User: The target is a DUF305 domain-containing protein from a Gemmatimonadota bacterium.

Target sequence: MKRSYSPVLLLSAFAVSLASCGGAARSAADLEALAARNRQGHSPADVRFMANMIPHHAQAVLFAGWAESHEASSSIQIFCARMVVAQRDEIVTMRSWLLERDEPAPPAEYSRMRMPADTDHHAMSGMLTEAQLNELDNARGADFDRLFLKYMITHHEGALAMVDELFSSYGGAQNDFIFKLASDMYADQTTEIEHMQVILDTYEPGW

Starting antibody Fv, numbered sequentially along each chain: VH: DVQLQESGPGLVKPSQSLSLTCSVTGYSIIELYNLNWIRQFPGNKLEWMGYIRREGKTYYNPSLKNRVSITRDTSKNQFFLKLNSVTAEDTARYYCTRLRDLGMYWGQGTLVTVSA VL: DIVMTQSQKFMSTSVGDRVSITCKASQNVINLLAWYQQKPGQSPKLLIYSASNRYTGVPDRFTGSGSGTDFTLTINNMKSEDLADYFCQQLLSLPLTFGAGTKLELK

Structure prediction before any mutation:
Amino acid sequence: MKRSYSPVLLLSAFAVSLASCGGAARSAADLEALAARNRQGHSPADVRFMANMIPHHAQAVLFAGWAESHEASSSIQIFCARMVVAQRDEIVTMRSWLLERDEPAPPAEYSRMRMPADTDHHAMSGMLTEAQLNELDNARGADFDRLFLKYMITHHEGALAMVDELFSSYGGAQNDFIFKLASDMYADQTTEIEHMQVILDTYEPGW
Amino acid sequence: DVQLQESGPGLVKPSQSLSLTCSVTGYSIIELYNLNWIRQFPGNKLEWMGYIRREGKTYYNPSLKNRVSITRDTSKNQFFLKLNSVTAEDTARYYCTRLRDLGMYWGQGTLVTVSA
Amino acid sequence: DIVMTQSQKFMSTSVGDRVSITCKASQNVINLLAWYQQKPGQSPKLLIYSASNRYTGVPDRFTGSGSGTDFTLTINNMKSEDLADYFCQQLLSLPLTFGAGTKLELK
């Protein structure tokens, strides 16, 4: 079975991003391709990856969504708008994958009522603590830009580590759909880290 | 005011190494993030050669393939370009620059001719 | 590598004219684009950063516009001191890359 879909275009095609339960009209061929991918086996590592990456992405959507209201530079606002769209699309894809397999699917939106400051997997994943979210939420203008870039680079590095863990785990990413999703995510986030680093390099250190 | 001043030999023989110095005044180079070398060929084409970041990590244009190195001496407030195995195609005006506010700030440039 | 294309190498104009110099990126560079002016015998000088922001001391007759892949530097009320080469540069991705330049000449 070939991996021939785009996970970023739900309004479309995928091979749909899976999971329009109330669904856009899908061709019979699209539905069969989805069903064929779903018939491939998966592993507990695959489920953990999907389940952990959803809240990781949701947090990025939260604080990237602050760029306009927090007076970020125009470059940061444009960059964030693109990131929010792409990461929301991936959240939909990952949630759909879990729901189709009767696995618990974490919420698509990040809730700050949940306290992410523990020392478990989330702390190792580059996610912001509540204190860091408060610091960023209070920043404006160039101060927002510097903190956003610093924290989002670390956050993306956490996503890369989660993909590395998936690929190194027994049975991880042996499914064609998951392999492509994780590989594309790794490439996209690596590219975004590089772009953010170039932008951050134009700012003076926190004086 | 930050000022950047290039210095070095104006003539280099083929197959030798080109070595240039950028002297920085008005600001400590340990506080600057991106210190770049850029060259301008006859005919005006500009090429970014590489940079050194505040923490000392370097990034180079792949087109230069291991021929280039950028180093610095923070005690002298200077950074350096070395380009190995030069040919006539390396004849250019060489600039040191810094990246700030999403733009480049240029030194005066120094002409380097590679000729037998 | 992101290729920056300035399709006109030379542009002839007159004092008082409105001049538009274009730059096209081979990939979306957002608004991470700078314009430089290089007068004969001088180093390049920053004119515009982030596609549309004038650098300190740049006359307001210089304006930058565009985003994504298509960018324009406009000079309103052209003056003789504006005779120069003009270069665009993308600042999104390494290697940082420049357009080949547009030389502005008086008729």

Model: All structures and binding changes discussed here are computational predictions, not observations.

User: What do VH L32I and L102H do?

Model: VH Leu32 has no lasting target contact, and Leu102 packs against target Thr202. With both substitutions, predicted binding is improved, and this becomes the working design. Ile32 stays clear of the target, while His102 hydrogen-bonds to Thr202 and packs against it and Tyr203. A ring that both packs and hydrogen-bonds probably suits this spot, though neither substitution is tested alone.

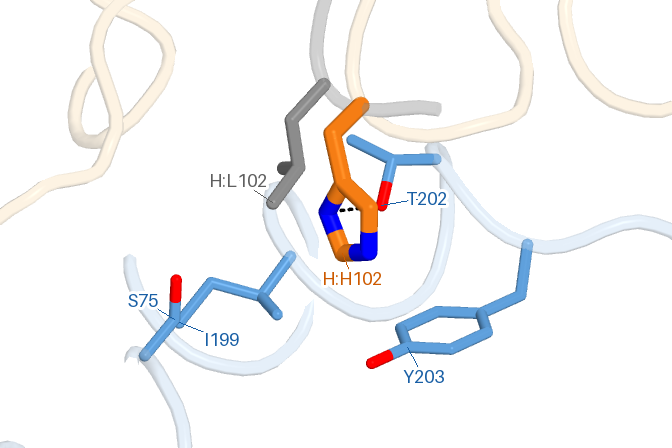
VH L102H near target Ile199, Thr202 and Tyr203, with the old side chain gray, the new one orange and target residues blue. Here and below, any dashes link polar atoms that lie close in one sampled model; the text follows the consensus of the predictions, so the two can differ.

User: How about VH Y33K and L99R with VL S93G?

Model: VH Tyr33 rests on target Leu200, Asp201 and Pro205, VH Leu99 rests on Asp201 and Thr202, and VL Ser93 grazes Glu194 and His195. This is a much poorer predicted binder. No reliable complex emerges, but long, charged side chains may be poor replacements for two packing residues.

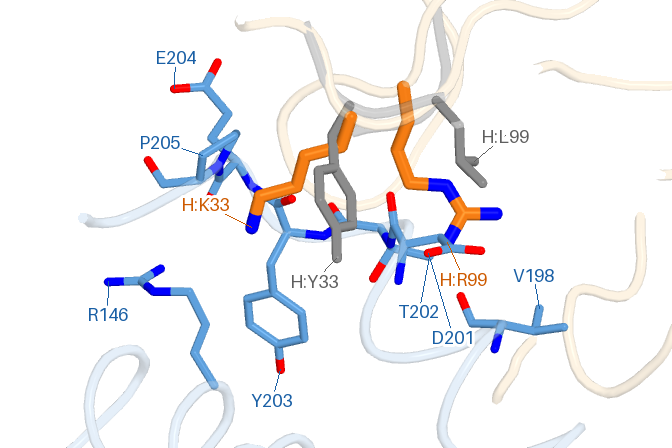
VH Y33K and L99R overlaid on the working design's pose, near target Asp201, Thr202 and Pro205.

User: And VH L99Q with H102I?

Model: Both original residues meet target Thr202, Leu99 by packing and His102 through hydrogen bonds as well. Predicted binding is sharply reduced, and the binder's placement becomes uncertain. Glutamine adds polarity to a packing position and isoleucine has no side-chain hydrogen bonds, so either could be responsible.

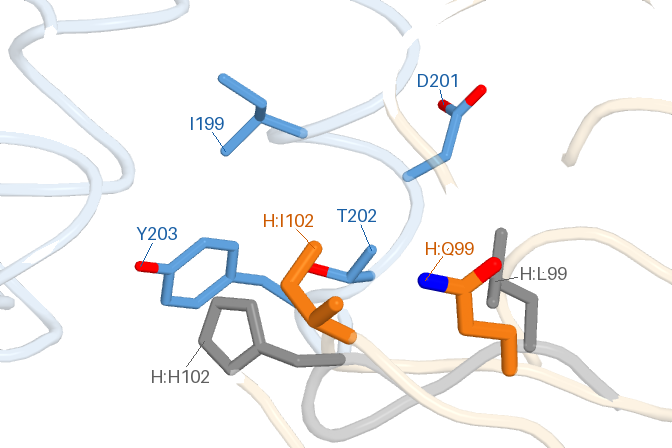
VH L99Q and H102I overlaid on the working design's pose, near target Asp201, Thr202 and Tyr203.

User: What happens with VH N34T and L99I plus VL N31D?

Model: VH Asn34 hydrogen-bonds to the backbone of target Asp201, and VH Leu99 contacts Asp201 and Thr202. VL Asn31 hydrogen-bonds to Ser74 and Ser75 and touches Ile78. The result is a better predicted binder and the new working design.

Thr34 packs on Asp201 without the hydrogen bond, Ile99 keeps Thr202, and Asp31 retains both serine bonds while adding packing against Ser74. VH Tyr33 gains target Tyr203, and VH Asp101 gives up a backbone bond to Thr202. A carboxylate accepts hydrogen bonds well from serines, which may help, but the credit belongs to the set.

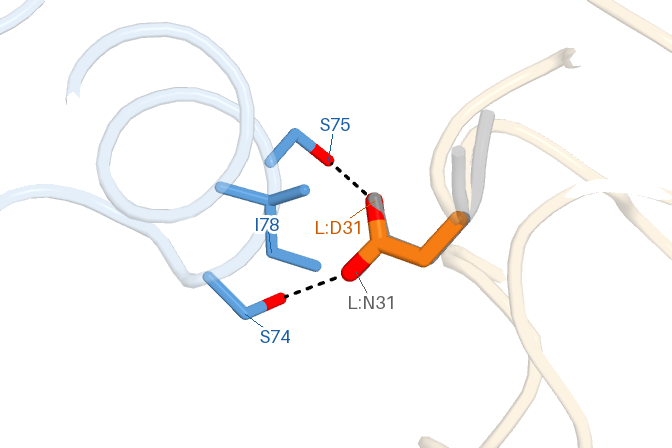
VL N31D beside target Ser74, Ser75 and Ile78.

User: What about VH I32L and D101I?

Model: Ile32 only brushes target Glu204. Asp101 hydrogen-bonds to the backbones of Glu204 and Gly206 and packs against Pro205. Predicted binding is greatly reduced. Leu32 makes no stable contact, and Ile101 trades all of Asp101's contacts for a backbone bond to Thr202. A weaker hold on the target's C-terminal loop is the likely cost.

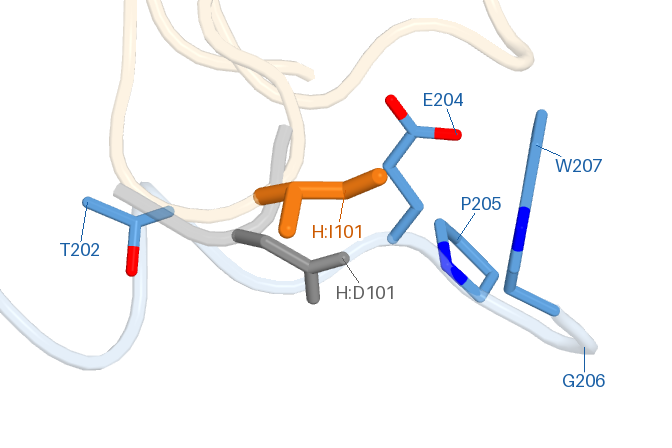
VH D101I with target Thr202, Glu204, Pro205 and Gly206.

User: Suppose the substitutions are VH Y33S and VL L92R?

Model: VH Tyr33 now lies against target Tyr203 and Glu204, with a backbone hydrogen bond to the latter, and VL Leu92 packs on His195 and Ile199. The pair gives a far poorer predicted binder, with no dependable binding arrangement. Plausibly serine is too small to replace the ring, or arginine too polar beside Ile199.

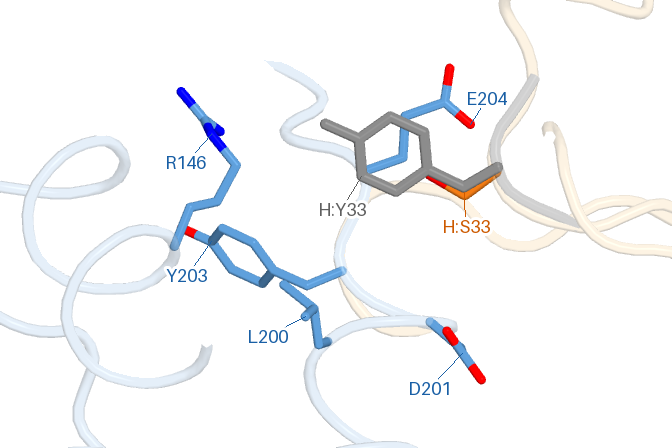
VH Y33S overlaid on the working design's pose, near target Asp201, Tyr203 and Glu204.

User: How do VH Y51E and D101S fare with VL L91K?

Model: VH Tyr51 hydrogen-bonds to target Asp201, VH Asp101 holds the Glu204 to Gly206 stretch, and VL Leu91 lightly touches Val198 and Thr202. Predicted binding is heavily reduced, and the model cannot settle on a complex. Glu51 might repel Asp201, though the other two substitutions could matter as much.

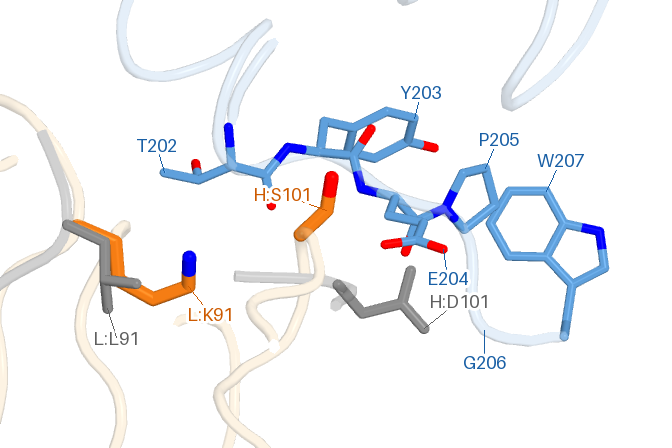
VH D101S and VL L91K overlaid on the working design's pose, near target Thr202, Glu204 and Gly206.

User: And VH H102Y with VL L91R and L94F?

Model: VH His102 bonds to target Thr202 and packs against Ile199 and Tyr203. VL Leu91 sits at the fringe of Val198 and Thr202, and VL Leu94 packs on Val198. Together they make a much poorer predicted binder.

The binder shifts, and Tyr102 keeps only Tyr203. Arg91 just brushes Val198, while Phe94 keeps Val198 and adds Glu194. VL Asn28 loses a hydrogen bond to target Arg82, and VL Asp31 leaves Ile78. The larger side chains may not fit the original arrangement.

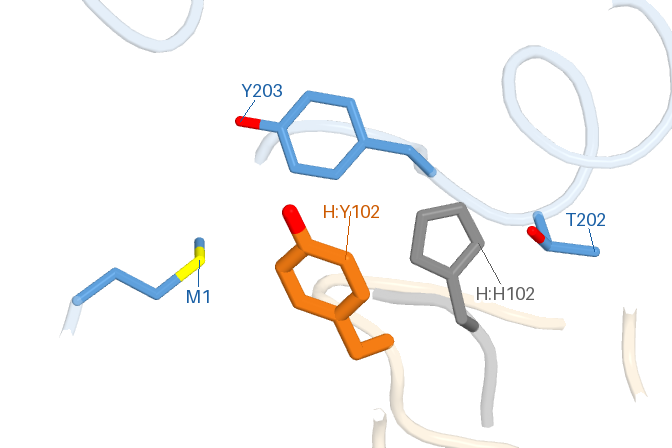
VH H102Y near target Thr202 and Tyr203, with the earlier binder overlaid on the new pose.

User: What follows from VH D101Y and H102A plus VL L32S?

Model: VH Asp101 and His102 bond to target Thr202, Glu204 and Gly206 between them, and VL Leu32 packs against Ser75 and Ile199. Here predicted binding is severely reduced. No trustworthy structure results, but removing two polar side chains and a packing leucine together probably takes away too much.

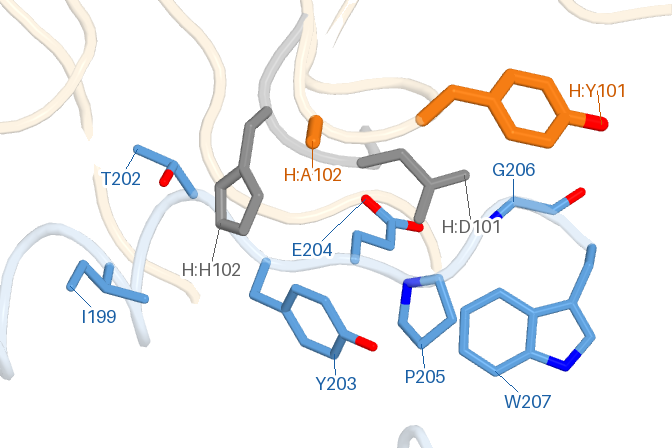
VH D101Y and H102A overlaid on the working design's pose, along target Thr202 to Gly206.

User: How about VH R100Y with VL L91T and S93N?

Model: VH Arg100 runs along target Glu204, Pro205 and Gly206. VL Leu91 and Ser93 make only glancing contacts around Val198. This design is a far poorer predicted binder, and its position on the target is unresolved. Losing a flexible, positive side chain beside Glu204 is one possible cause.

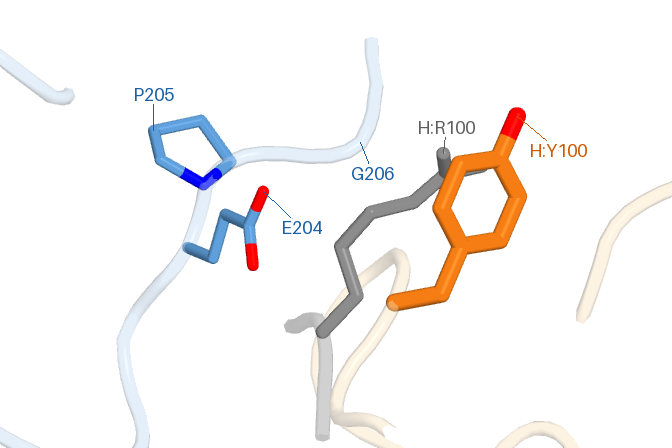
VH R100Y overlaid on the working design's pose, near target Glu204, Pro205 and Gly206.

User: What do VH E31K and VL I30L and Y55H do?

Model: VH Glu31 grazes target Glu204, VL Ile30 packs on Ile78 and Phe79, and VL Tyr55 has no persistent contact. Predicted binding is improved, so all three enter the working design.

Leu30 keeps both hydrophobic partners and also reaches Arg82, and VH Arg100 gains target Trp207. Lys31 still only grazes Glu204, and His55 stays out of contact. Broader packing and a more favorable charge near Glu204 may both contribute.

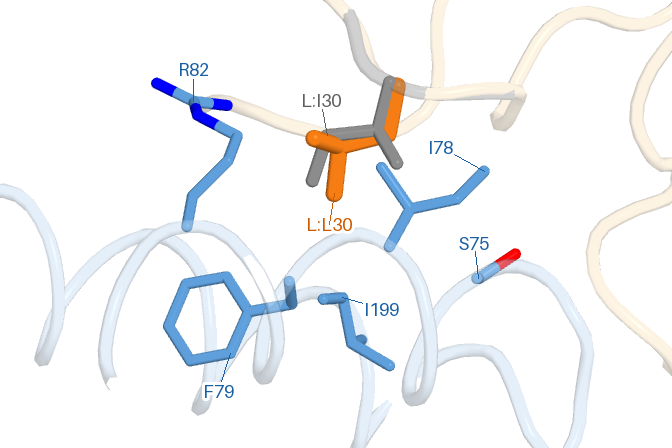
VL I30L with target Ile78, Phe79 and Arg82.

User: And VH Y105F with VL L91E?

Model: VH Tyr105 brushes target Trp207, and VL Leu91 brushes Val198 and Thr202. Predicted binding is greatly reduced. Phe105 loses its contact, and Glu91 keeps only a faint one with Val198. VH Lys31 gains Trp207, while VH Tyr33 and Arg100 lose some contacts. These changes hardly explain so large a drop, though a charge at VL 91 may be poorly accommodated.

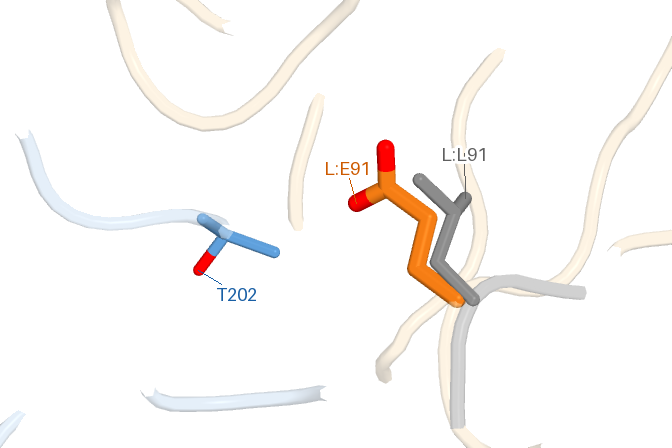
VL L91E near target Thr202.

User: What about VH Y51R and R53N with VL D31Q?

Model: VH Tyr51 and Arg53 both hold target Asp201, by a hydrogen bond and a salt bridge, and VL Asp31 bonds to Ser74 and Ser75. The combination is a much poorer predicted binder. Arg51 and Asn53 scarcely reach Asp201, while Gln31 still bonds to both serines. The lost grip on Asp201 is the likeliest cause, despite a new bond from VH Thr34 to its backbone.

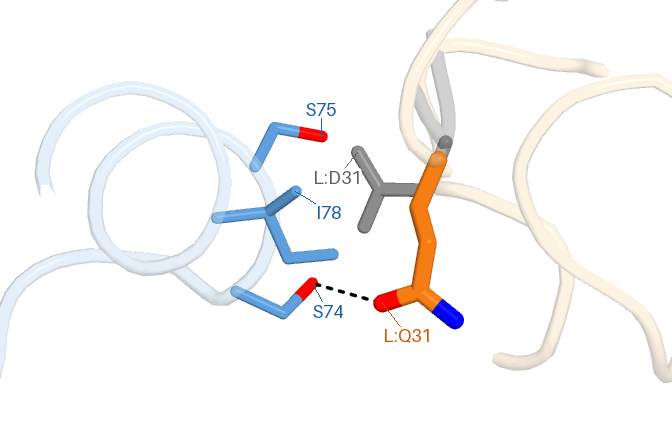
VL D31Q beside target Ser74, Ser75 and Ile78.

User: How does VH K31P do with VL L32R and L91V?

Model: VH Lys31 skims target Glu204, VL Leu32 packs on Ser75 and Ile199, and VL Leu91 skims Val198 and Thr202. Predicted binding is essentially unchanged, so the working design stays as it is.

Arg32 hydrogen-bonds to Ser75 and Thr202 while keeping Ile199, Val91 still skims Val198, and Pro31 loses contact. VL Leu94 gains Glu194, but VH Tyr33 loses contacts with Asp201, Tyr203 and Glu204. The gains and losses may cancel.

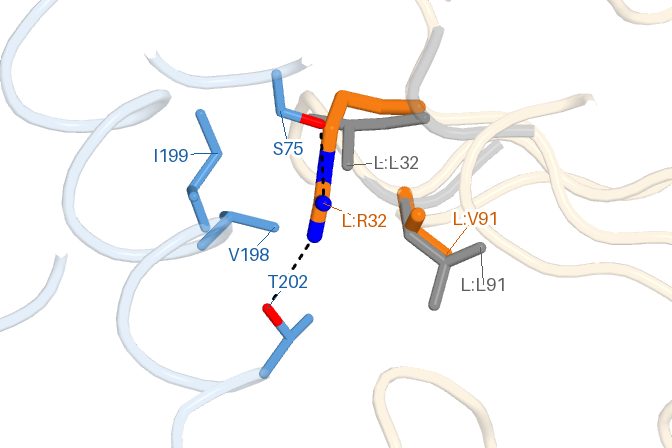
VL L32R and L91V with target Ser75, Val198, Ile199 and Thr202.

User: And VH Y27R, Y51L and D101N?

Model: Tyr27 lightly touches target Glu204, Tyr51 bonds to Asp201, and Asp101 bonds to the backbones of Glu204 and Gly206. Predicted binding is sharply reduced. Arg27 forms a salt bridge with Glu204, but Leu51 loses Asp201, and Asn101 bonds to the Thr202 backbone instead, as Ile101 does. VH His102 also loses Ile199. The new salt bridge apparently cannot offset these losses.

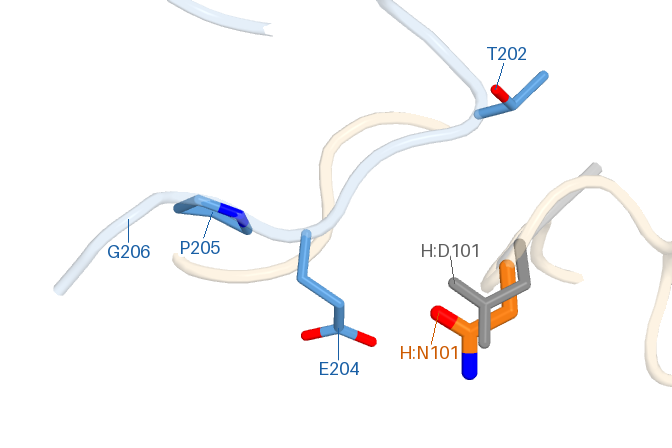
VH D101N with target Thr202, Glu204 and Gly206.

User: Which design is best overall, and what does this target want?

Model: The best carries VH E31K, L32I, N34T, L99I and L102H with VL I30L, N31D and Y55H. It is a far better predicted binder than the start, with a confidently modelled interface.

Final sequence: VH: DVQLQESGPGLVKPSQSLSLTCSVTGYSIIKIYTLNWIRQFPGNKLEWMGYIRREGKTYYNPSLKNRVSITRDTSKNQFFLKLNSVTAEDTARYYCTRIRDHGMYWGQGTLVTVSA VL: DIVMTQSQKFMSTSVGDRVSITCKASQNVLDLLAWYQQKPGQSPKLLIYSASNRHTGVPDRFTGSGSGTDFTLTINNMKSEDLADYFCQQLLSLPLTFGAGTKLELK

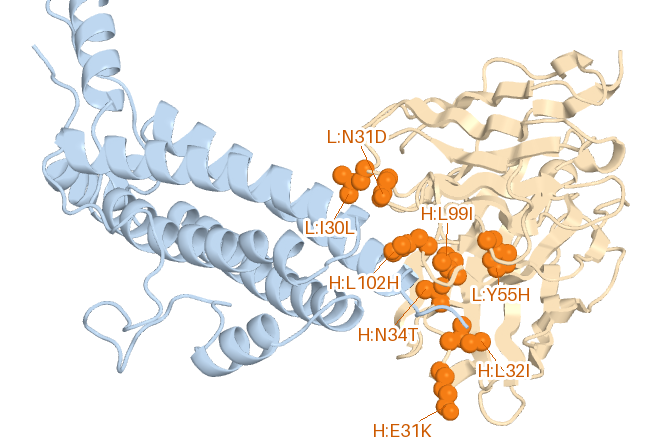
The whole final complex, with the target pale blue, the binder pale orange and side chains that differ from the start as orange spheres.

The predictions favor a polar grip by VH on the end of the target's last helix and the loop after it. Tyr51 and Arg53 hold target Asp201, His102 bonds to Thr202 with hydrophobic Ile99 alongside, and Asp101 bonds to the Glu204 and Gly206 backbone. Aromatic Tyr33 packs against this stretch, and Arg98 and Arg100 put positive charge near Glu204.

On VL, they favor a hydrogen-bonding residue such as Asp31 at target Ser74 and Ser75, Leu30 against Ile78 and Phe79, and leucines at 32, 92 and 94 around Val198 and Ile199. Arginine at 32 also appears tolerated.

They disfavor designs that replace VH Tyr33, Tyr51, Asp101 or His102, or that put charged or polar side chains at VH 99 or VL 91. Since every design combines substitutions, these preferences for single positions remain inferences.